Biochemist: The target is a polyketide cyclase/dehydrase from the Terrabacteria group. Its sequence is: MEAIAFESRHISTRIARPAADVYAYASNPANLPEWAEGLGDTIEEIDGQWVAESSPMGRVVVVFAPRNEFGVLDHDVTLPSGEVVHNPMRVIADDTGGCEVLFTLRRQPDMSDERFQRDADMVAGDLAALKRVMERA

The starting design is a 73-residue minibinder: KKVYSKEELAKAFQEFFKLAEENDDFLEDYDELADAIAEKFDIDLENEEQEKLFEKFLKIFYRYYLLFKSRKQ

What is the site like?

Structural biologist: The target offers a loop around P56 and M57, nonpolar strand residues such as L79 and V85, and a helix bearing R115, R118, D119 and M122. All structures and binding effects here are computed, with no experimental test. Each variant is compared with the parent, the best design so far.

Biochemist: What does F57L/Y62V do in the binder's third helix?

Structural biologist: It is predicted to diminish binding. Leucine keeps target P56 but loses T42, and valine hardly reaches target R118, where tyrosine rested. Smaller side chains probably cover less surface, though neither swap can be blamed alone.

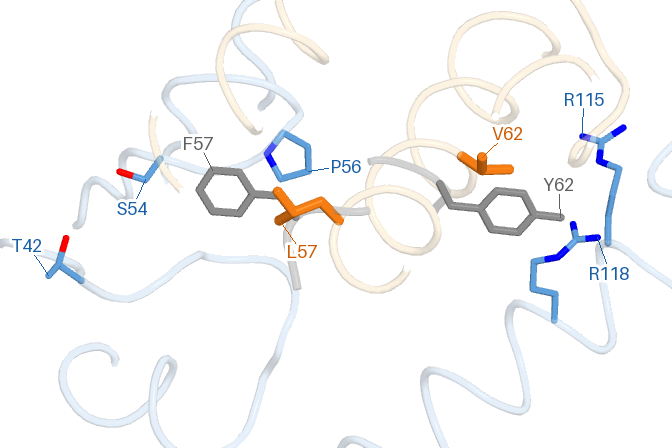
F57L/Y62V near target T42, P56 and R118, with old side chains gray, new ones orange and target residues blue. The close-ups each come from a single predicted structure, whose polar contacts are dashed; the text follows the consensus of the predictions, so the two can differ.

Biochemist: And R63I, on the same helix?

Structural biologist: Computed binding goes down. Arginine hydrogen-bonds to target N87, whereas isoleucine lies against target D119 and M122. That packing apparently cannot replace the polar bond.

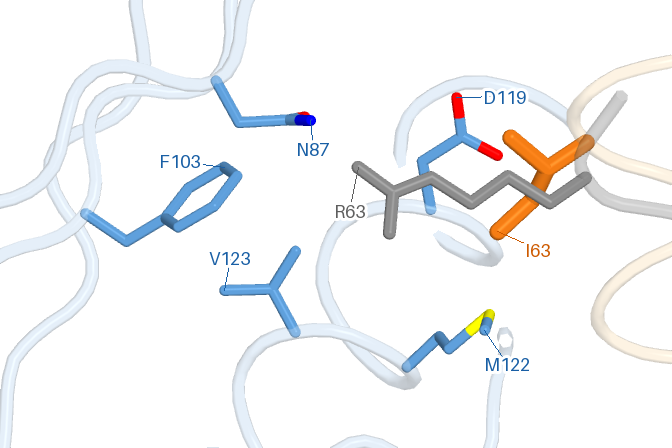
R63I with target N87, D119 and M122.

Biochemist: What about Y30Q, in the second helix?

Structural biologist: It is predicted to bind worse. Both side chains contact target R118, but an aromatic ring may give arginine a better surface than a flexible amide does.

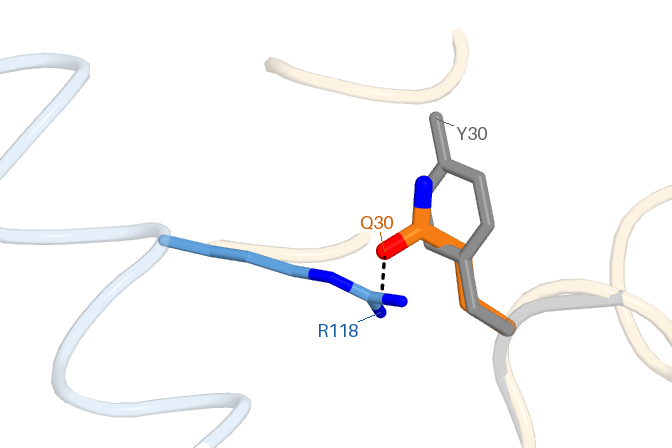
Y30Q beside target R118, with the old binder laid onto the new pose.

Biochemist: How does F17R/S70L fare?

Structural biologist: Computed binding is essentially unchanged, so the parent stays. In the first helix, F17's packing against target M57 gives way to an arginine hydrogen bond with that residue's backbone, possibly an even trade. Neither serine nor leucine at binder position 70 holds a steady contact.

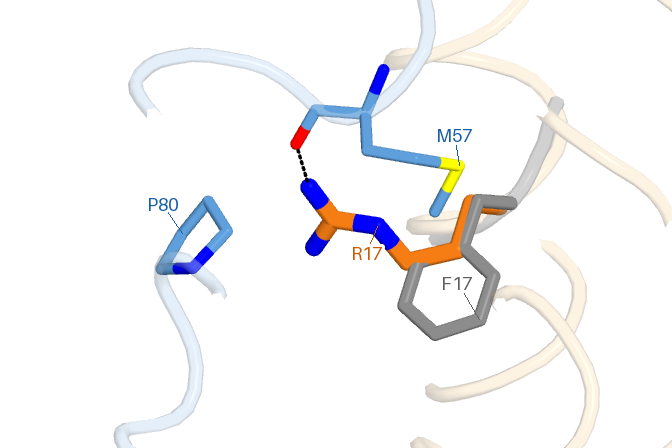
F17R near target M57 and P80.

Biochemist: What happens with R63N?

Structural biologist: The modelled interface deteriorates. The bond to target N87 is replaced by one from the binder's backbone to target R115, and binder Y62 leaves target R118. Asparagine is polar but, like isoleucine, probably lacks arginine's reach.

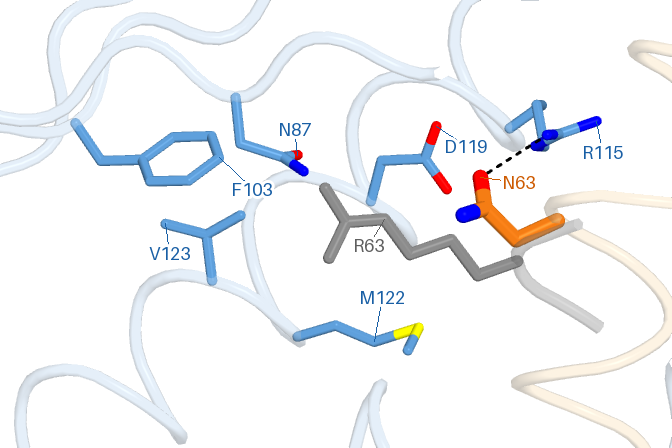
R63N with target N87, R115 and D119.

Biochemist: And F13M, in the first helix?

Structural biologist: It is predicted to destabilize the complex. Methionine still meets target P56, although binder F68 loses target M57. A flat aromatic face may suit the proline ring better.

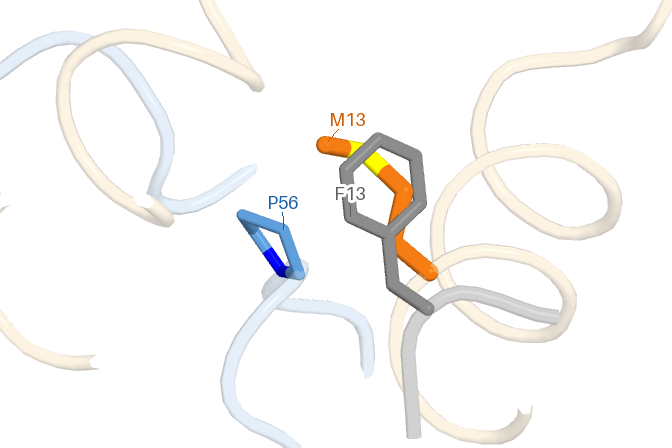
F13M beside target P56.

Biochemist: What does S70D do, near the end of the third helix?

Structural biologist: It is predicted to boost binding, and this variant becomes the parent. Serine has no steady partner, while aspartate forms a salt bridge with target R115, the likely source of the gain. Binder Q14 also gains a backbone hydrogen bond with target P56, though binder K56 loses its bridge to target D41.

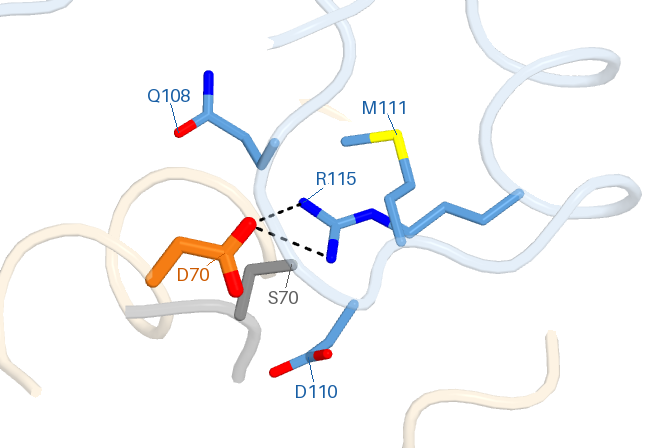
S70D with target Q108, M111 and R115.

Biochemist: What about F57Y?

Structural biologist: Computed binding goes down sharply. In this parent, phenylalanine touches target G38 and P56; tyrosine keeps only P56. Binder Q14 loses its new bond, and binder Y64 loses target V77 and N87. The added hydroxyl may shift how this particular variant sits.

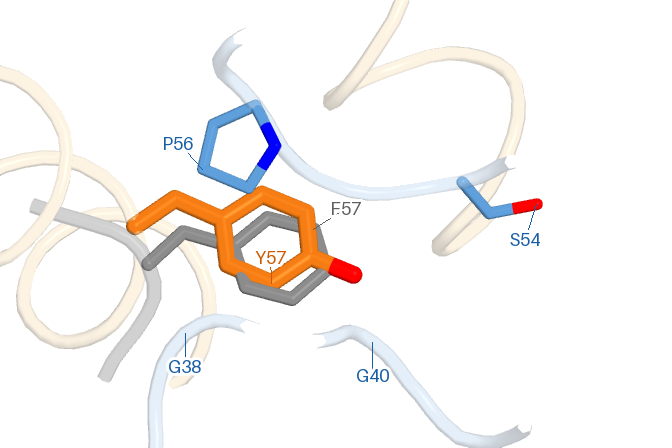
F57Y near target G38, G40 and P56.

Biochemist: And D70L?

Structural biologist: It is predicted to bind worse. Leucine rests against target M111 but cannot pair with R115, and binder Q14 and Y64 each lose a hydrogen bond. Charge seems more useful here than nonpolar contact.

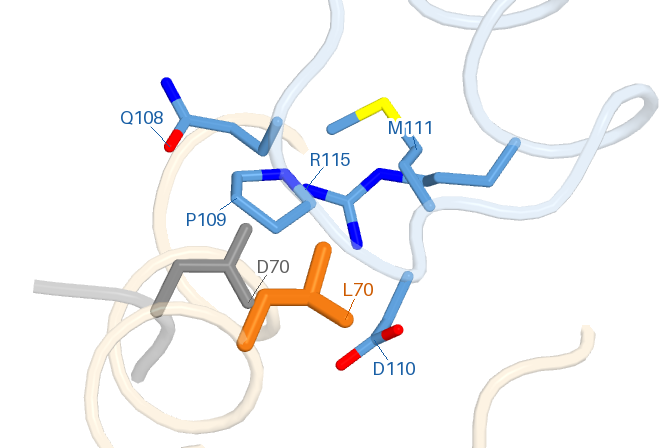
D70L with target M111 and R115.

Biochemist: How does F57Y/K72R fare?

Structural biologist: The modelled interface improves, and both swaps are carried forward. Tyrosine now retains target G38 and P56, and binder K56 gains a salt bridge with target E37. Near the binder's end, K72 only grazes target E83, and R72 has no steady partner. Since F57Y alone does so poorly, K72R appears to matter in this pairing, but its contacts don't explain how.

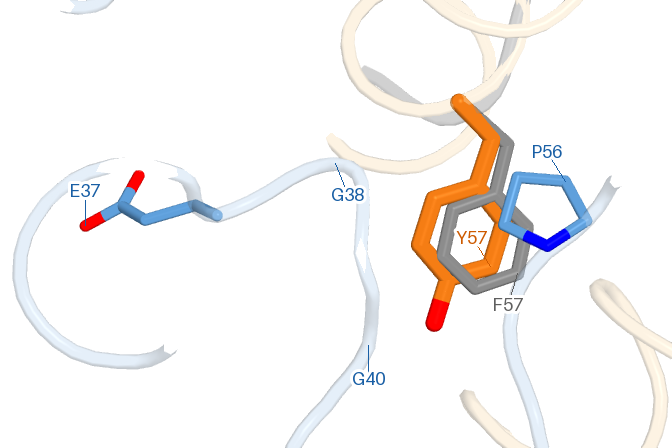
F57Y with target E37, G38 and P56.

Biochemist: What about I60L/L67Y, both in the third helix?

Structural biologist: The pair is predicted to diminish binding. L60 keeps target G38, L39 and M57 and adds M122, while Y67 keeps target V85 and Q108. The contacts don't account for the decline or show which swap is responsible.

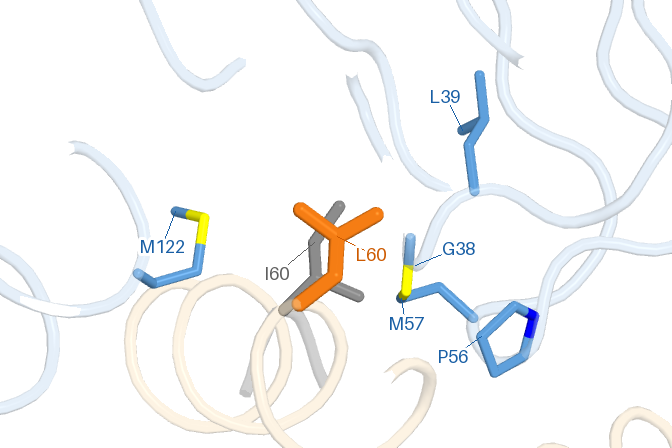
I60L among target G38, L39, M57 and M122.

Biochemist: And A12N, in the first helix?

Structural biologist: It is predicted to destabilize the complex greatly. Neither residue holds a target contact, though binder K59 loses target M122. Asparagine favors helices less than alanine does, so the cost may lie in the binder's own fold.

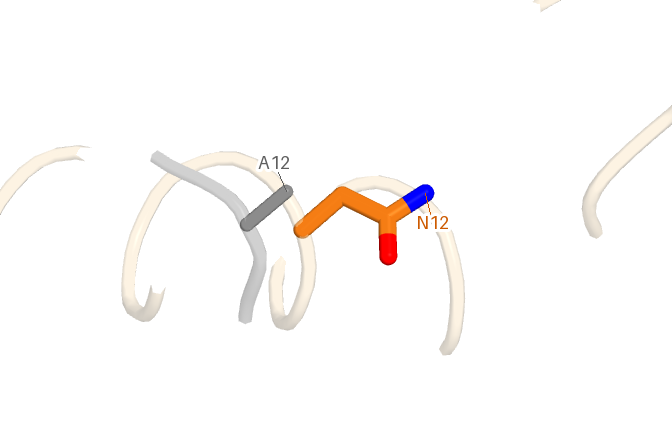
A12N, with no target residue close enough to be drawn.

Biochemist: What happens with D70N?

Structural biologist: Computed binding goes down steeply. Asparagine has nearly aspartate's shape but no charge, and it merely brushes target P109 and R115. The salt bridge to R115 disappears, as does binder K56's bridge to target E37. This again points to the negative charge.

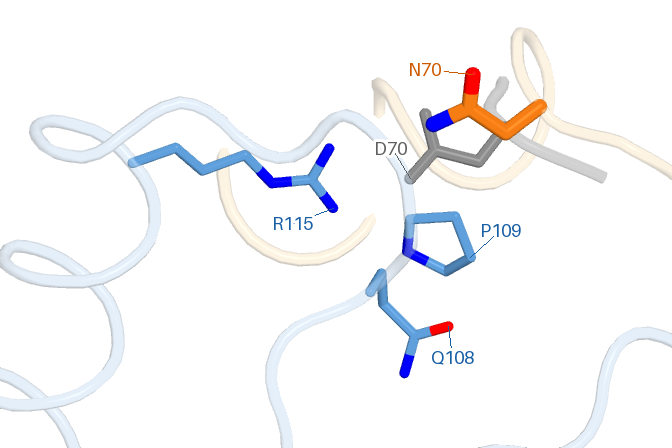
D70N near target Q108, P109 and R115.

Biochemist: What does A10T/L67E do?

Structural biologist: It is predicted to bind much worse. In the first helix, threonine settles against target S54, S55 and P56, which alanine scarcely reaches. E67 keeps target V85, loses Q108 and lies near the negative D119. Repulsion is a plausible cause, although the swaps aren't tested separately.

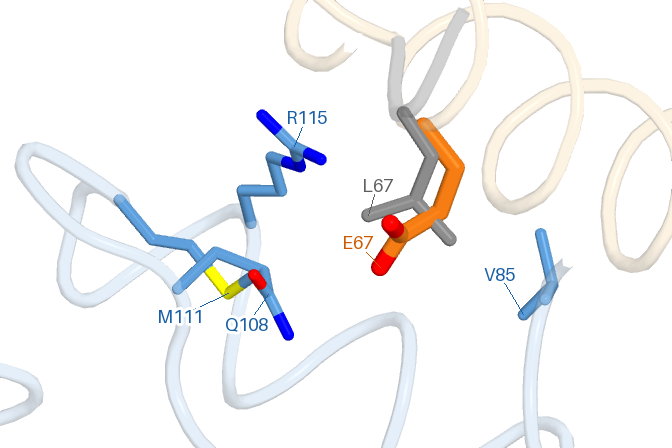
L67E with target V85, Q108 and R115.

Biochemist: And Y30Q on the current parent?

Structural biologist: The modelled interface deteriorates markedly. Glutamine hydrogen-bonds to target R118 in place of tyrosine's packing. Binder R63 gains a salt bridge with target D119, but binder Q14 loses its bond to target P56. Both Y30Q variants suggest that the ring suits R118 better.

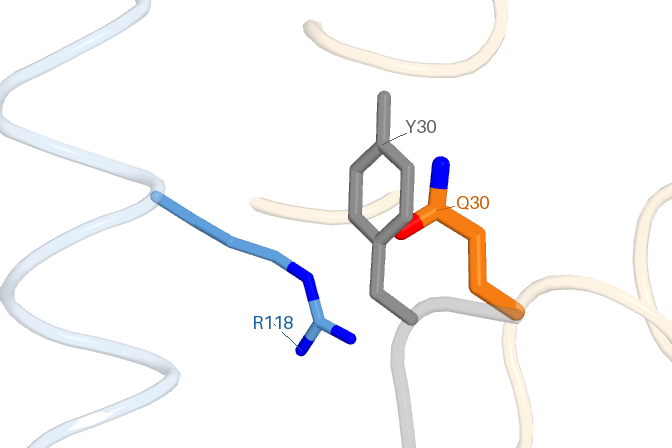
Y30Q beside target R118.

Biochemist: What about L67I?

Structural biologist: It is predicted to stabilize the complex, and the swap is kept. Isoleucine holds target V85 and lets go of Q108, while binder Y57 gains target G40. Its different branching may fit the valine better, though the contacts don't settle that.

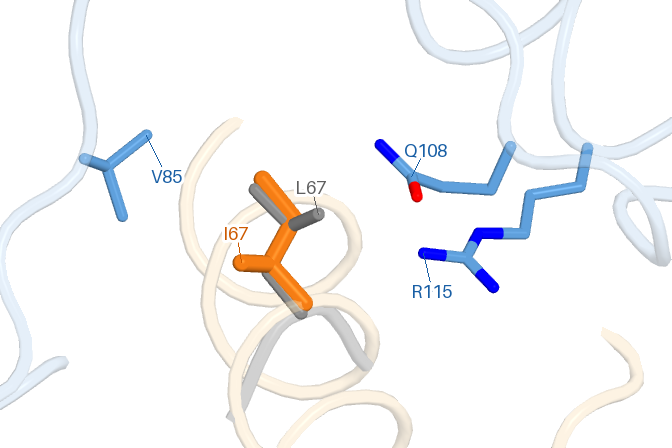
L67I near target V85, Q108 and R115.

Biochemist: Which design comes out best overall?

Structural biologist: The one carrying F57Y/L67I/S70D/K72R, which is predicted to bind far better than the start and has a confidently modelled interface: KKVYSKEELAKAFQEFFKLAEENDDFLEDYDELADAIAEKFDIDLENEEQEKLFEKYLKIFYRYYLIFKDRRQ

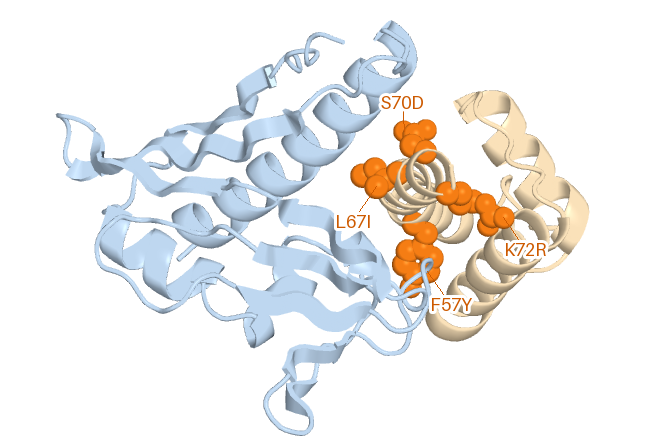
The final complex, with the target pale blue, the binder pale orange and the side chains of F57Y/L67I/S70D/K72R as orange spheres.

Biochemist: So what does this target want from a binder?

Structural biologist: The predictions favor a nonpolar center with polar partners around it. On the binder, F13, Y57 and F61 cover target P56; I60 and Y64 meet target M57; and Y64, I67 and F68 cover the target's L79 and V85 patch. Binder Q14 bonds to the target loop's backbone, while binder K6, D31, K56 and R71 pair with target D41, R118, E37 and E83, respectively, though no swap tests those polar partners.

The clearest predicted preferences on the binder are a negative charge at 70 for target R115, a long hydrogen-bond donor at 63 for target N87, aromatic rings at 13 and 30, and isoleucine over leucine at 67. Tyrosine at 57 is favored only alongside K72R. The models argue against neutralizing 70, shortening 63 or putting asparagine at 12, even though that position lies off the interface. Less certainly, since the evidence comes from paired swaps, they disfavor shrinking 57 and 62 together or placing an acid at 67.